Q: What is the starting design, and how does it sit on its target?

The target, a TrfB transcriptional repressor protein domain-containing protein from Methylococcaceae: MADADFSRAYAMSPAPEIDNELFERVSRQLRRWSDRSIGVAKSIIIDGLSLSEAASKHDMSPQQANVIRARFVEKADKVRLESFMEREKPKRPNVELDAFKPEILILDEKGYTVEQIISFLAENNVIATATTIRNFLKGN

The starting design, a 90-residue minibinder: PSEKAIKALSKAIGKAYEKAARIAIKQGLTTEKEIVKFFLGDYFPVSEDEPITANDLRMLFGMNEFSDEELEELAKELFKIVQKAREELE

A: Its second helix lies against target Ser34, Arg36 and Gln64, and the following loop runs past target Arg32 and Trp33. Its third helix meets target Gln63, Val67 and Arg71, while the first and fourth reach target Arg36 and Arg32, respectively. All structures and outcomes here come from structure prediction, with no binding measured.

Q: The first variant combines Asp42Glu and Asp56Glu. Asp42, in helix 2, hydrogen-bonds to target Ser34 and Gln64 and forms a salt bridge with Arg36. Asp56, in helix 3, pairs with target Arg71. What happens?

A: Predicted affinity increases, and this variant becomes the template. Both glutamates keep those interactions, while Glu42 adds packing against target Ser34 and Glu56 against target Val67. The extra methylene probably improves the fit while preserving charge, though neither mutation can be credited alone.

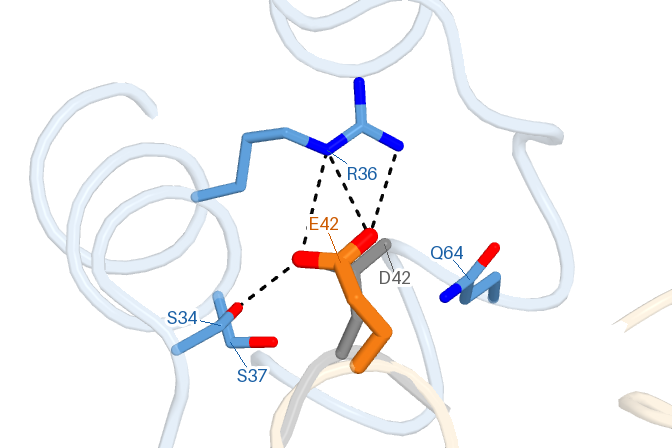
Asp42Glu beside target Ser34, Arg36, Ser37 and Gln64, with the old side chain gray, the new one orange and target residues blue. Only one of the repeated predictions is pictured each time, with dashes for its possible hydrogen bonds; the text follows the consensus of the predictions, so the two can differ.

Q: Glu42 now engages target Ser34, Arg36 and Gln64. What does Glu42Arg do?

A: It is predicted to bind far more weakly. The binder shifts, Arg42 moves to target Met60 and Ser61, and binder Gly41 loses its backbone hydrogen bond with target Ser34. Repulsion from target Arg36 is a likely cause.

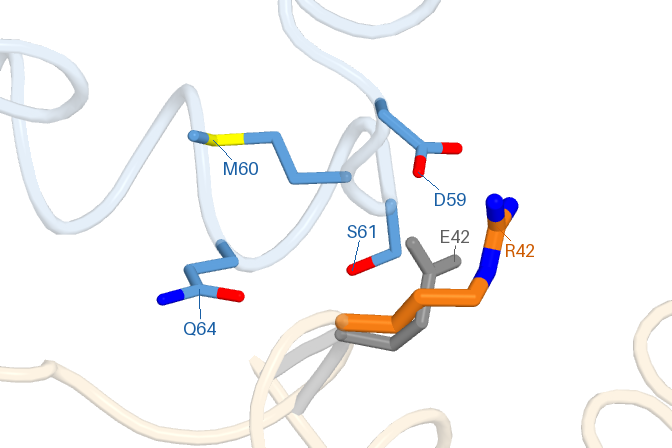
Glu42Arg with target Asp59, Met60, Ser61 and Gln64.

Q: And Glu42Leu, which puts a hydrocarbon in place of that same salt-bridging acid?

A: Predicted affinity decreases sharply, and no reliable binding arrangement emerges. Leucine's side chain can neither pair with target Arg36 nor hydrogen-bond to Ser34, which may explain the loss.

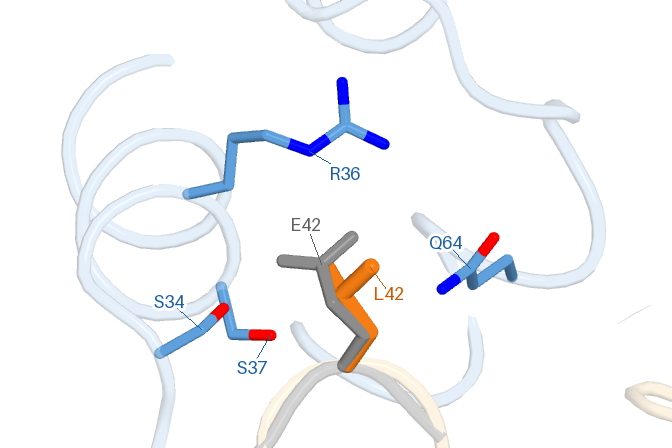
Glu42Leu near target Ser34, Arg36, Ser37 and Gln64.

Q: Met59, in helix 3, rests against target Gln63 and Val67. How does Met59Glu fare?

A: It is predicted to be highly damaging, leaving the binder's placement uncertain. A charged group is probably costly to bury against a valine.

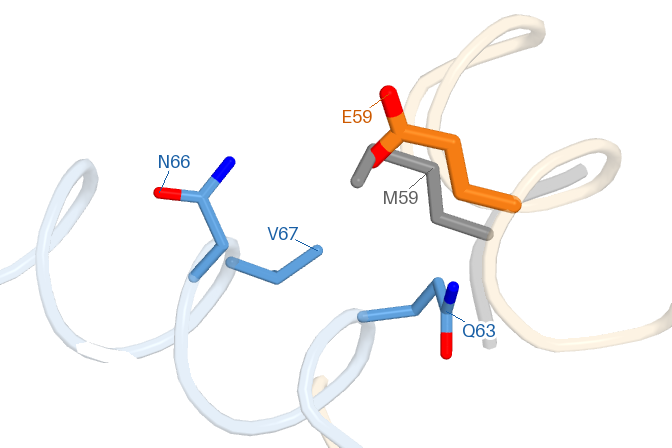
Met59Glu near target Gln63, Asn66 and Val67.

Q: In the template, loop residue Glu48 lies against target Arg32. What about Glu48Tyr?

A: It is expected to reduce affinity greatly, and the complex is no longer well defined. Tyrosine can stack on arginine, but losing a negative charge near this basic loop may matter more.

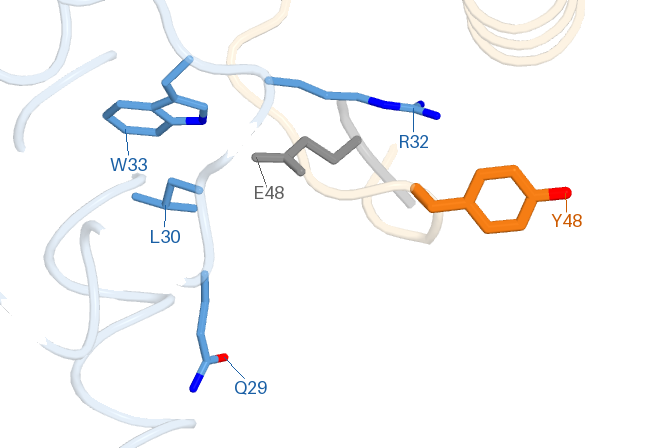
Glu48Tyr with target Gln29, Leu30, Arg32 and Trp33.

Q: Suppose Glu42Arg comes with Pro45Trp. Glu42 pairs with target Arg36, and Pro45, in the loop, touches target Trp33 and makes a backbone hydrogen bond to it.

A: The pair is predicted to bind much worse, with no dependable docking position. Glu42Arg alone already carries a large predicted penalty, so this says little about tryptophan at 45.

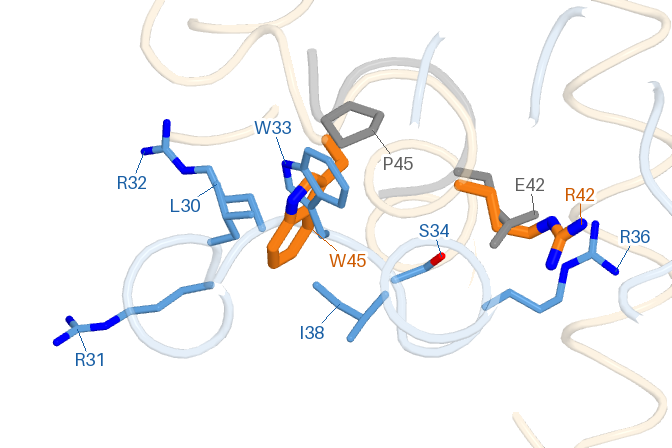
Glu42Arg and Pro45Trp near target Arg32, Trp33, Ser34 and Arg36.

Q: What if Glu48, beside target Arg32, is changed by Glu48Leu?

A: Predicted affinity drops steeply, and the binder finds no convincing position. With an aromatic and an aliphatic replacement both faring poorly, hydrophobic bulk seems a poor substitute for the acid.

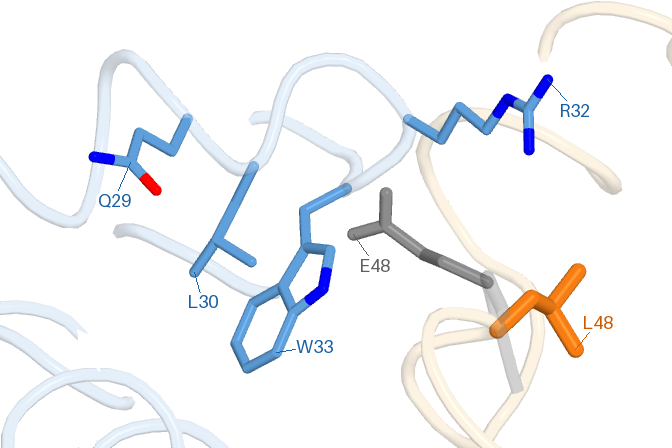
Glu48Leu with target Gln29, Leu30, Arg32 and Trp33.

Q: And Glu48Pro, at that same contact with target Arg32?

A: It is predicted to bind more weakly, though the loss is smaller than with tyrosine or leucine. Pro48 still touches target Arg32, but binder Gly41 loses a hydrogen bond to target Ser34. Proline also removes the charge, yet its compact ring may suit the loop better.

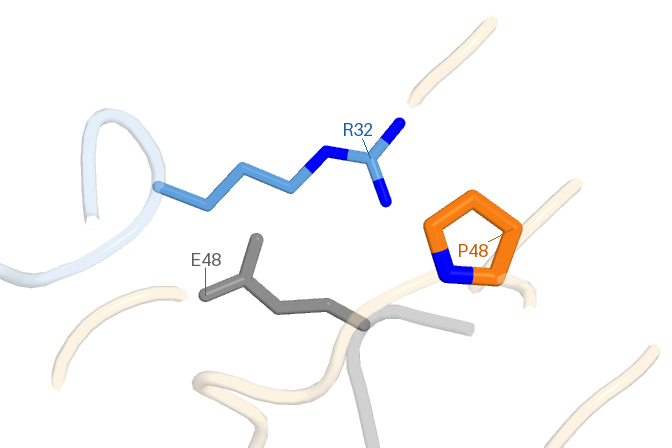
Glu48Pro beside target Arg32.

Q: Leu60, in helix 3, sits against target Gln64 and Val67. What follows from Leu60Ala?

A: The mutation is predicted to be severely damaging, and no trustworthy complex forms in the prediction. Alanine is probably too short to fill the space against those residues.

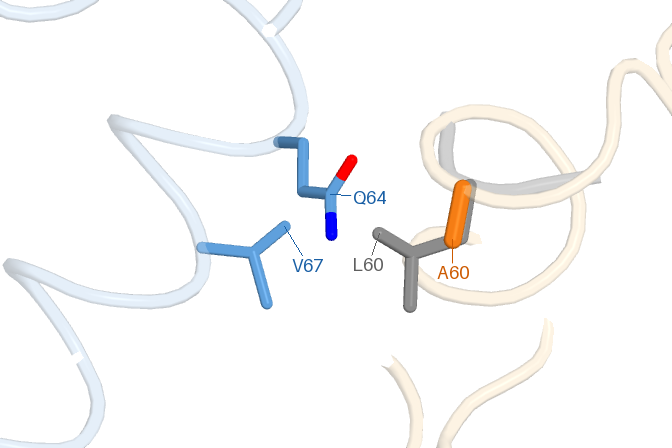
Leu60Ala with target Gln64 and Val67.

Q: Lys19, in helix 1, only grazes target Asp59 and Met60. What does Lys19Ser do?

A: It is expected to reduce affinity. Ser19 makes no persistent contact with the target. Lysine may offer some attraction to target Asp59, but such faint contacts do not explain the result well.

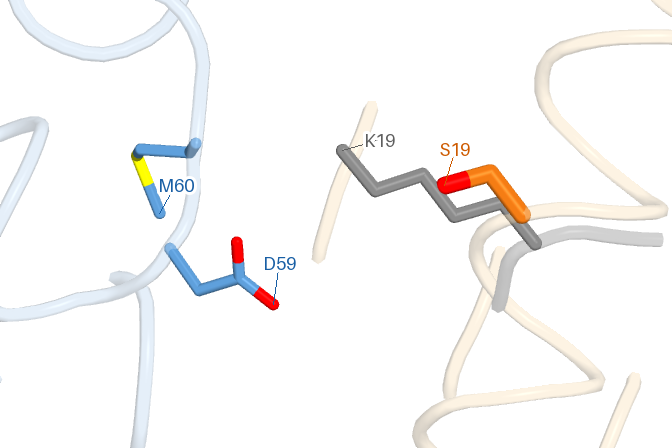
Lys19Ser near target Asp59 and Met60.

Q: Take Glu56Asp with Met59Leu. Glu56 touches target Val67 and pairs with Arg71, while Met59 touches target Gln63 and Val67.

A: This variant is predicted to bind far worse, and its position on the target is unresolved. The shorter acid may lose packing, or branched leucine may fit less well than flexible methionine. The two effects cannot be separated.

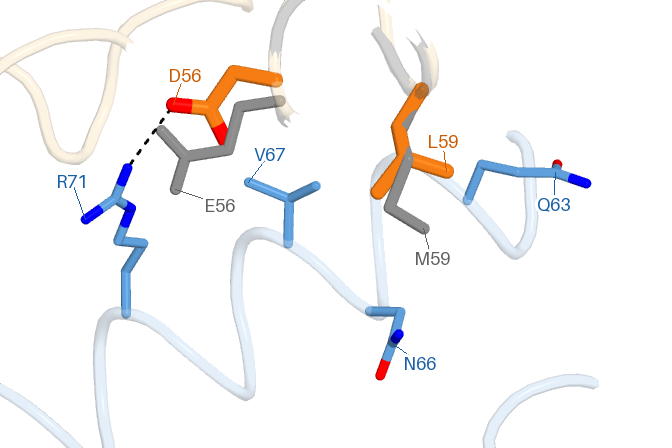
Glu56Asp and Met59Leu with target Gln63, Asn66, Val67 and Arg71.

Q: Arg86, in helix 4, lies against target Arg32, bringing two positive charges together. How does Arg86Trp fare?

A: It is predicted to bind more tightly and becomes the template. Trp86 packs against target Arg32, which also gains a hydrogen bond from binder Gln83 and a salt bridge with binder Glu90. The mutation probably relieves repulsion while offering the arginine a broad aromatic face.

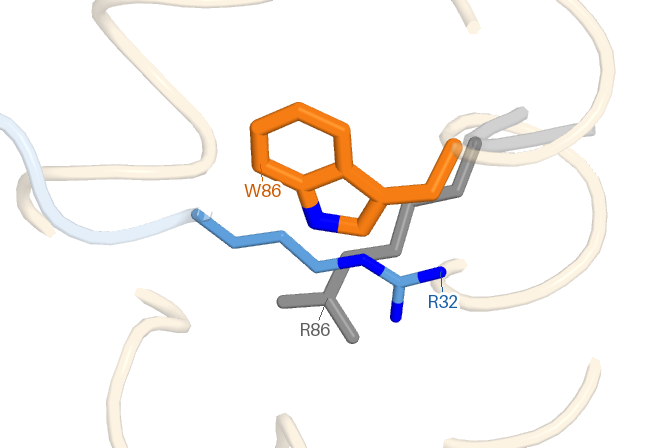
Arg86Trp beside target Arg32.

Q: On this template, Glu42 still holds target Ser34, Arg36 and Gln64. What about Glu42Lys?

A: Predicted affinity decreases greatly, with no settled binding mode. Like arginine, lysine would replace a salt bridge with a positive charge facing target Arg36.

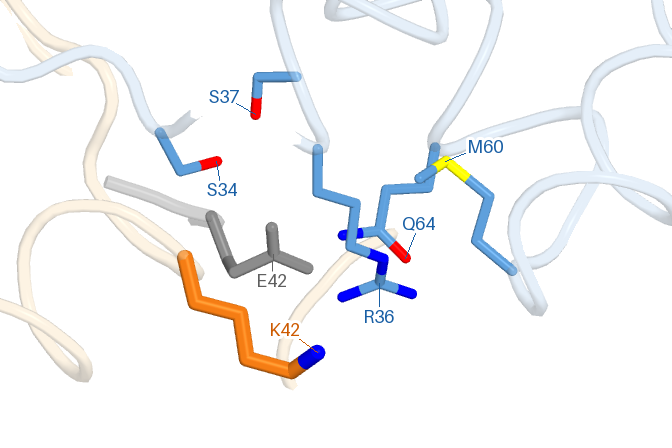
Glu42Lys with target Ser34, Arg36, Ser37, Met60 and Gln64.

Q: Ser47, in the loop, has no lasting contact with the target. What does Ser47Asp do?

A: It is expected to enhance affinity and is carried forward into the template. Asp47 only brushes target Arg32, but contacts around it change. Binder Pro45 now packs against that arginine, and binder Val46 and Tyr43 gain backbone hydrogen bonds to target Arg32 and Arg71, respectively.

In exchange, binder Pro45 loses its hydrogen bond to target Trp33, Val46 its packing on target Arg71, and Glu48 its packing on target Arg32. The added charge may help the loop settle against this basic surface.

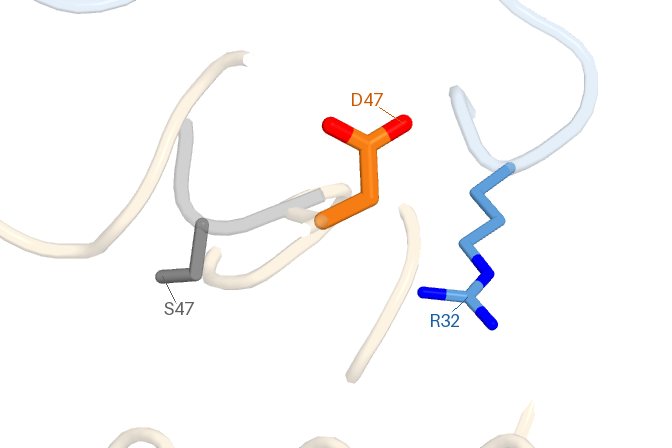
Ser47Asp beside target Arg32.

Q: Phe38, in helix 2, leans on target Ser34. What is the effect of Phe38Asn?

A: The variant is predicted to bind worse. Asn38 scarcely reaches target Ser34, and binder Met59 loses contact with target Asn66. The large ring probably both covers the serine and helps hold the binder's shape.

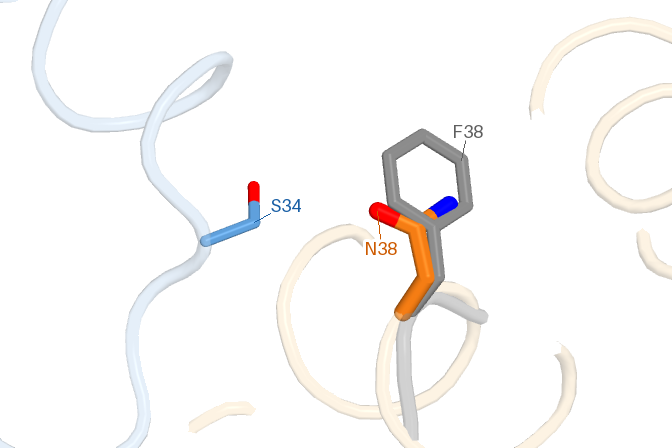
Phe38Asn beside target Ser34.

Q: Now consider Glu56Asp with Leu60Phe. Glu56 meets target Val67 and Arg71, and Leu60 meets target Gln64 and Val67.

A: Together they are expected to reduce affinity greatly. Asp56 keeps the salt bridge but loses target Val67, while Phe60 keeps Val67 but loses target Gln64. Binder Met59 also comes away from target Gln63 and Asn66. Despite new polar contacts elsewhere, helix 3 appears to sit less snugly, and either mutation could be responsible.

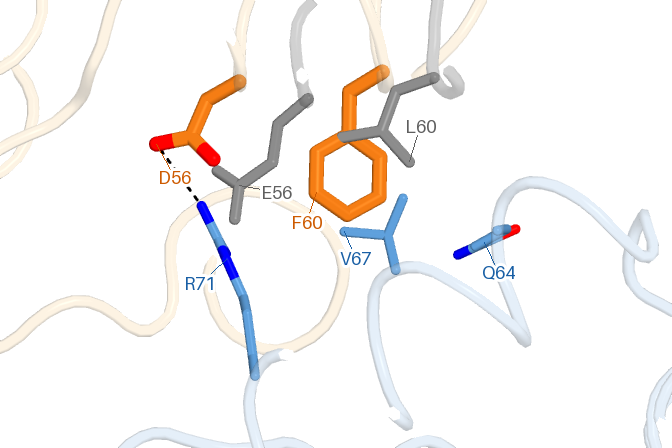
Glu56Asp and Leu60Phe with target Gln64, Val67 and Arg71.

Q: What about Glu42Leu with Leu60Val? Glu42 bonds to target Ser34, Arg36 and Gln64, and Leu60 packs against target Gln64 and Val67.

A: Predicted affinity decreases, so the template stays. Val60 keeps both packing partners. Leu42 touches target Arg36 and retains the backbone hydrogen bond to Gln64, but the salt bridge and side-chain bond to Ser34 disappear, which probably contributes. Binder Lys19 gains a salt bridge with target Asp59.

The loss is milder than with Glu42Leu alone, but the template has changed since then, so valine cannot be credited.

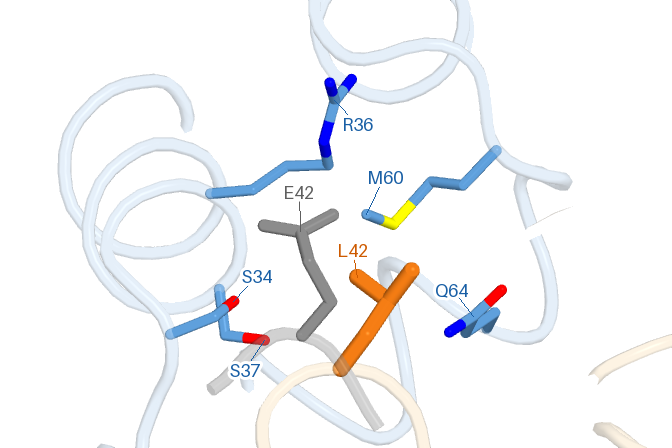
Glu42Leu, from the variant with Leu60Val, near target Ser34, Arg36, Ser37, Met60 and Gln64.

Q: Which design is best overall?

A: The one carrying Asp42Glu, Ser47Asp, Asp56Glu and Arg86Trp. It is predicted to bind far more tightly than the starting design, with a confidently modelled interface.

Its sequence: PSEKAIKALSKAIGKAYEKAARIAIKQGLTTEKEIVKFFLGEYFPVDEDEPITANELRMLFGMNEFSDEELEELAKELFKIVQKAWEELE

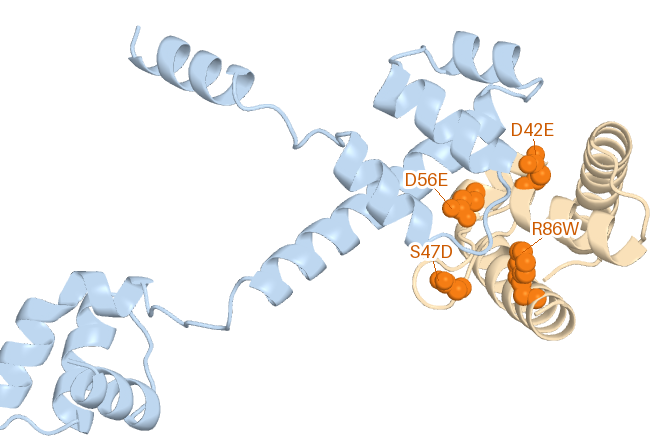
The whole final complex, with the target pale blue, the binder pale orange and side chains that differ from the start as orange spheres.

Q: What does this target want from a binder?

A: The predictions favor acids facing its arginines: Glu42 at target Arg36 and Ser34, and Glu56 at target Arg71. Beside these they favor well-fitted nonpolar side chains, with Met59 and Leu60 around target Val67 and Phe38 against target Ser34. Near target Arg32, they favor aromatic Trp86 and an acidic loop with Asp47 and Glu48. Lysine is preferred to serine at binder position 19.

They disfavor positive charge at binder positions 42 and 86, loss of the acid at 42 or 48, an acid at 59, and shrinking to alanine at 60 or asparagine at 38. Even conservative changes in helix 3 call for care, since both pairs of mutations that shorten Glu56 and swap a nonpolar neighbor are predicted to bind far worse.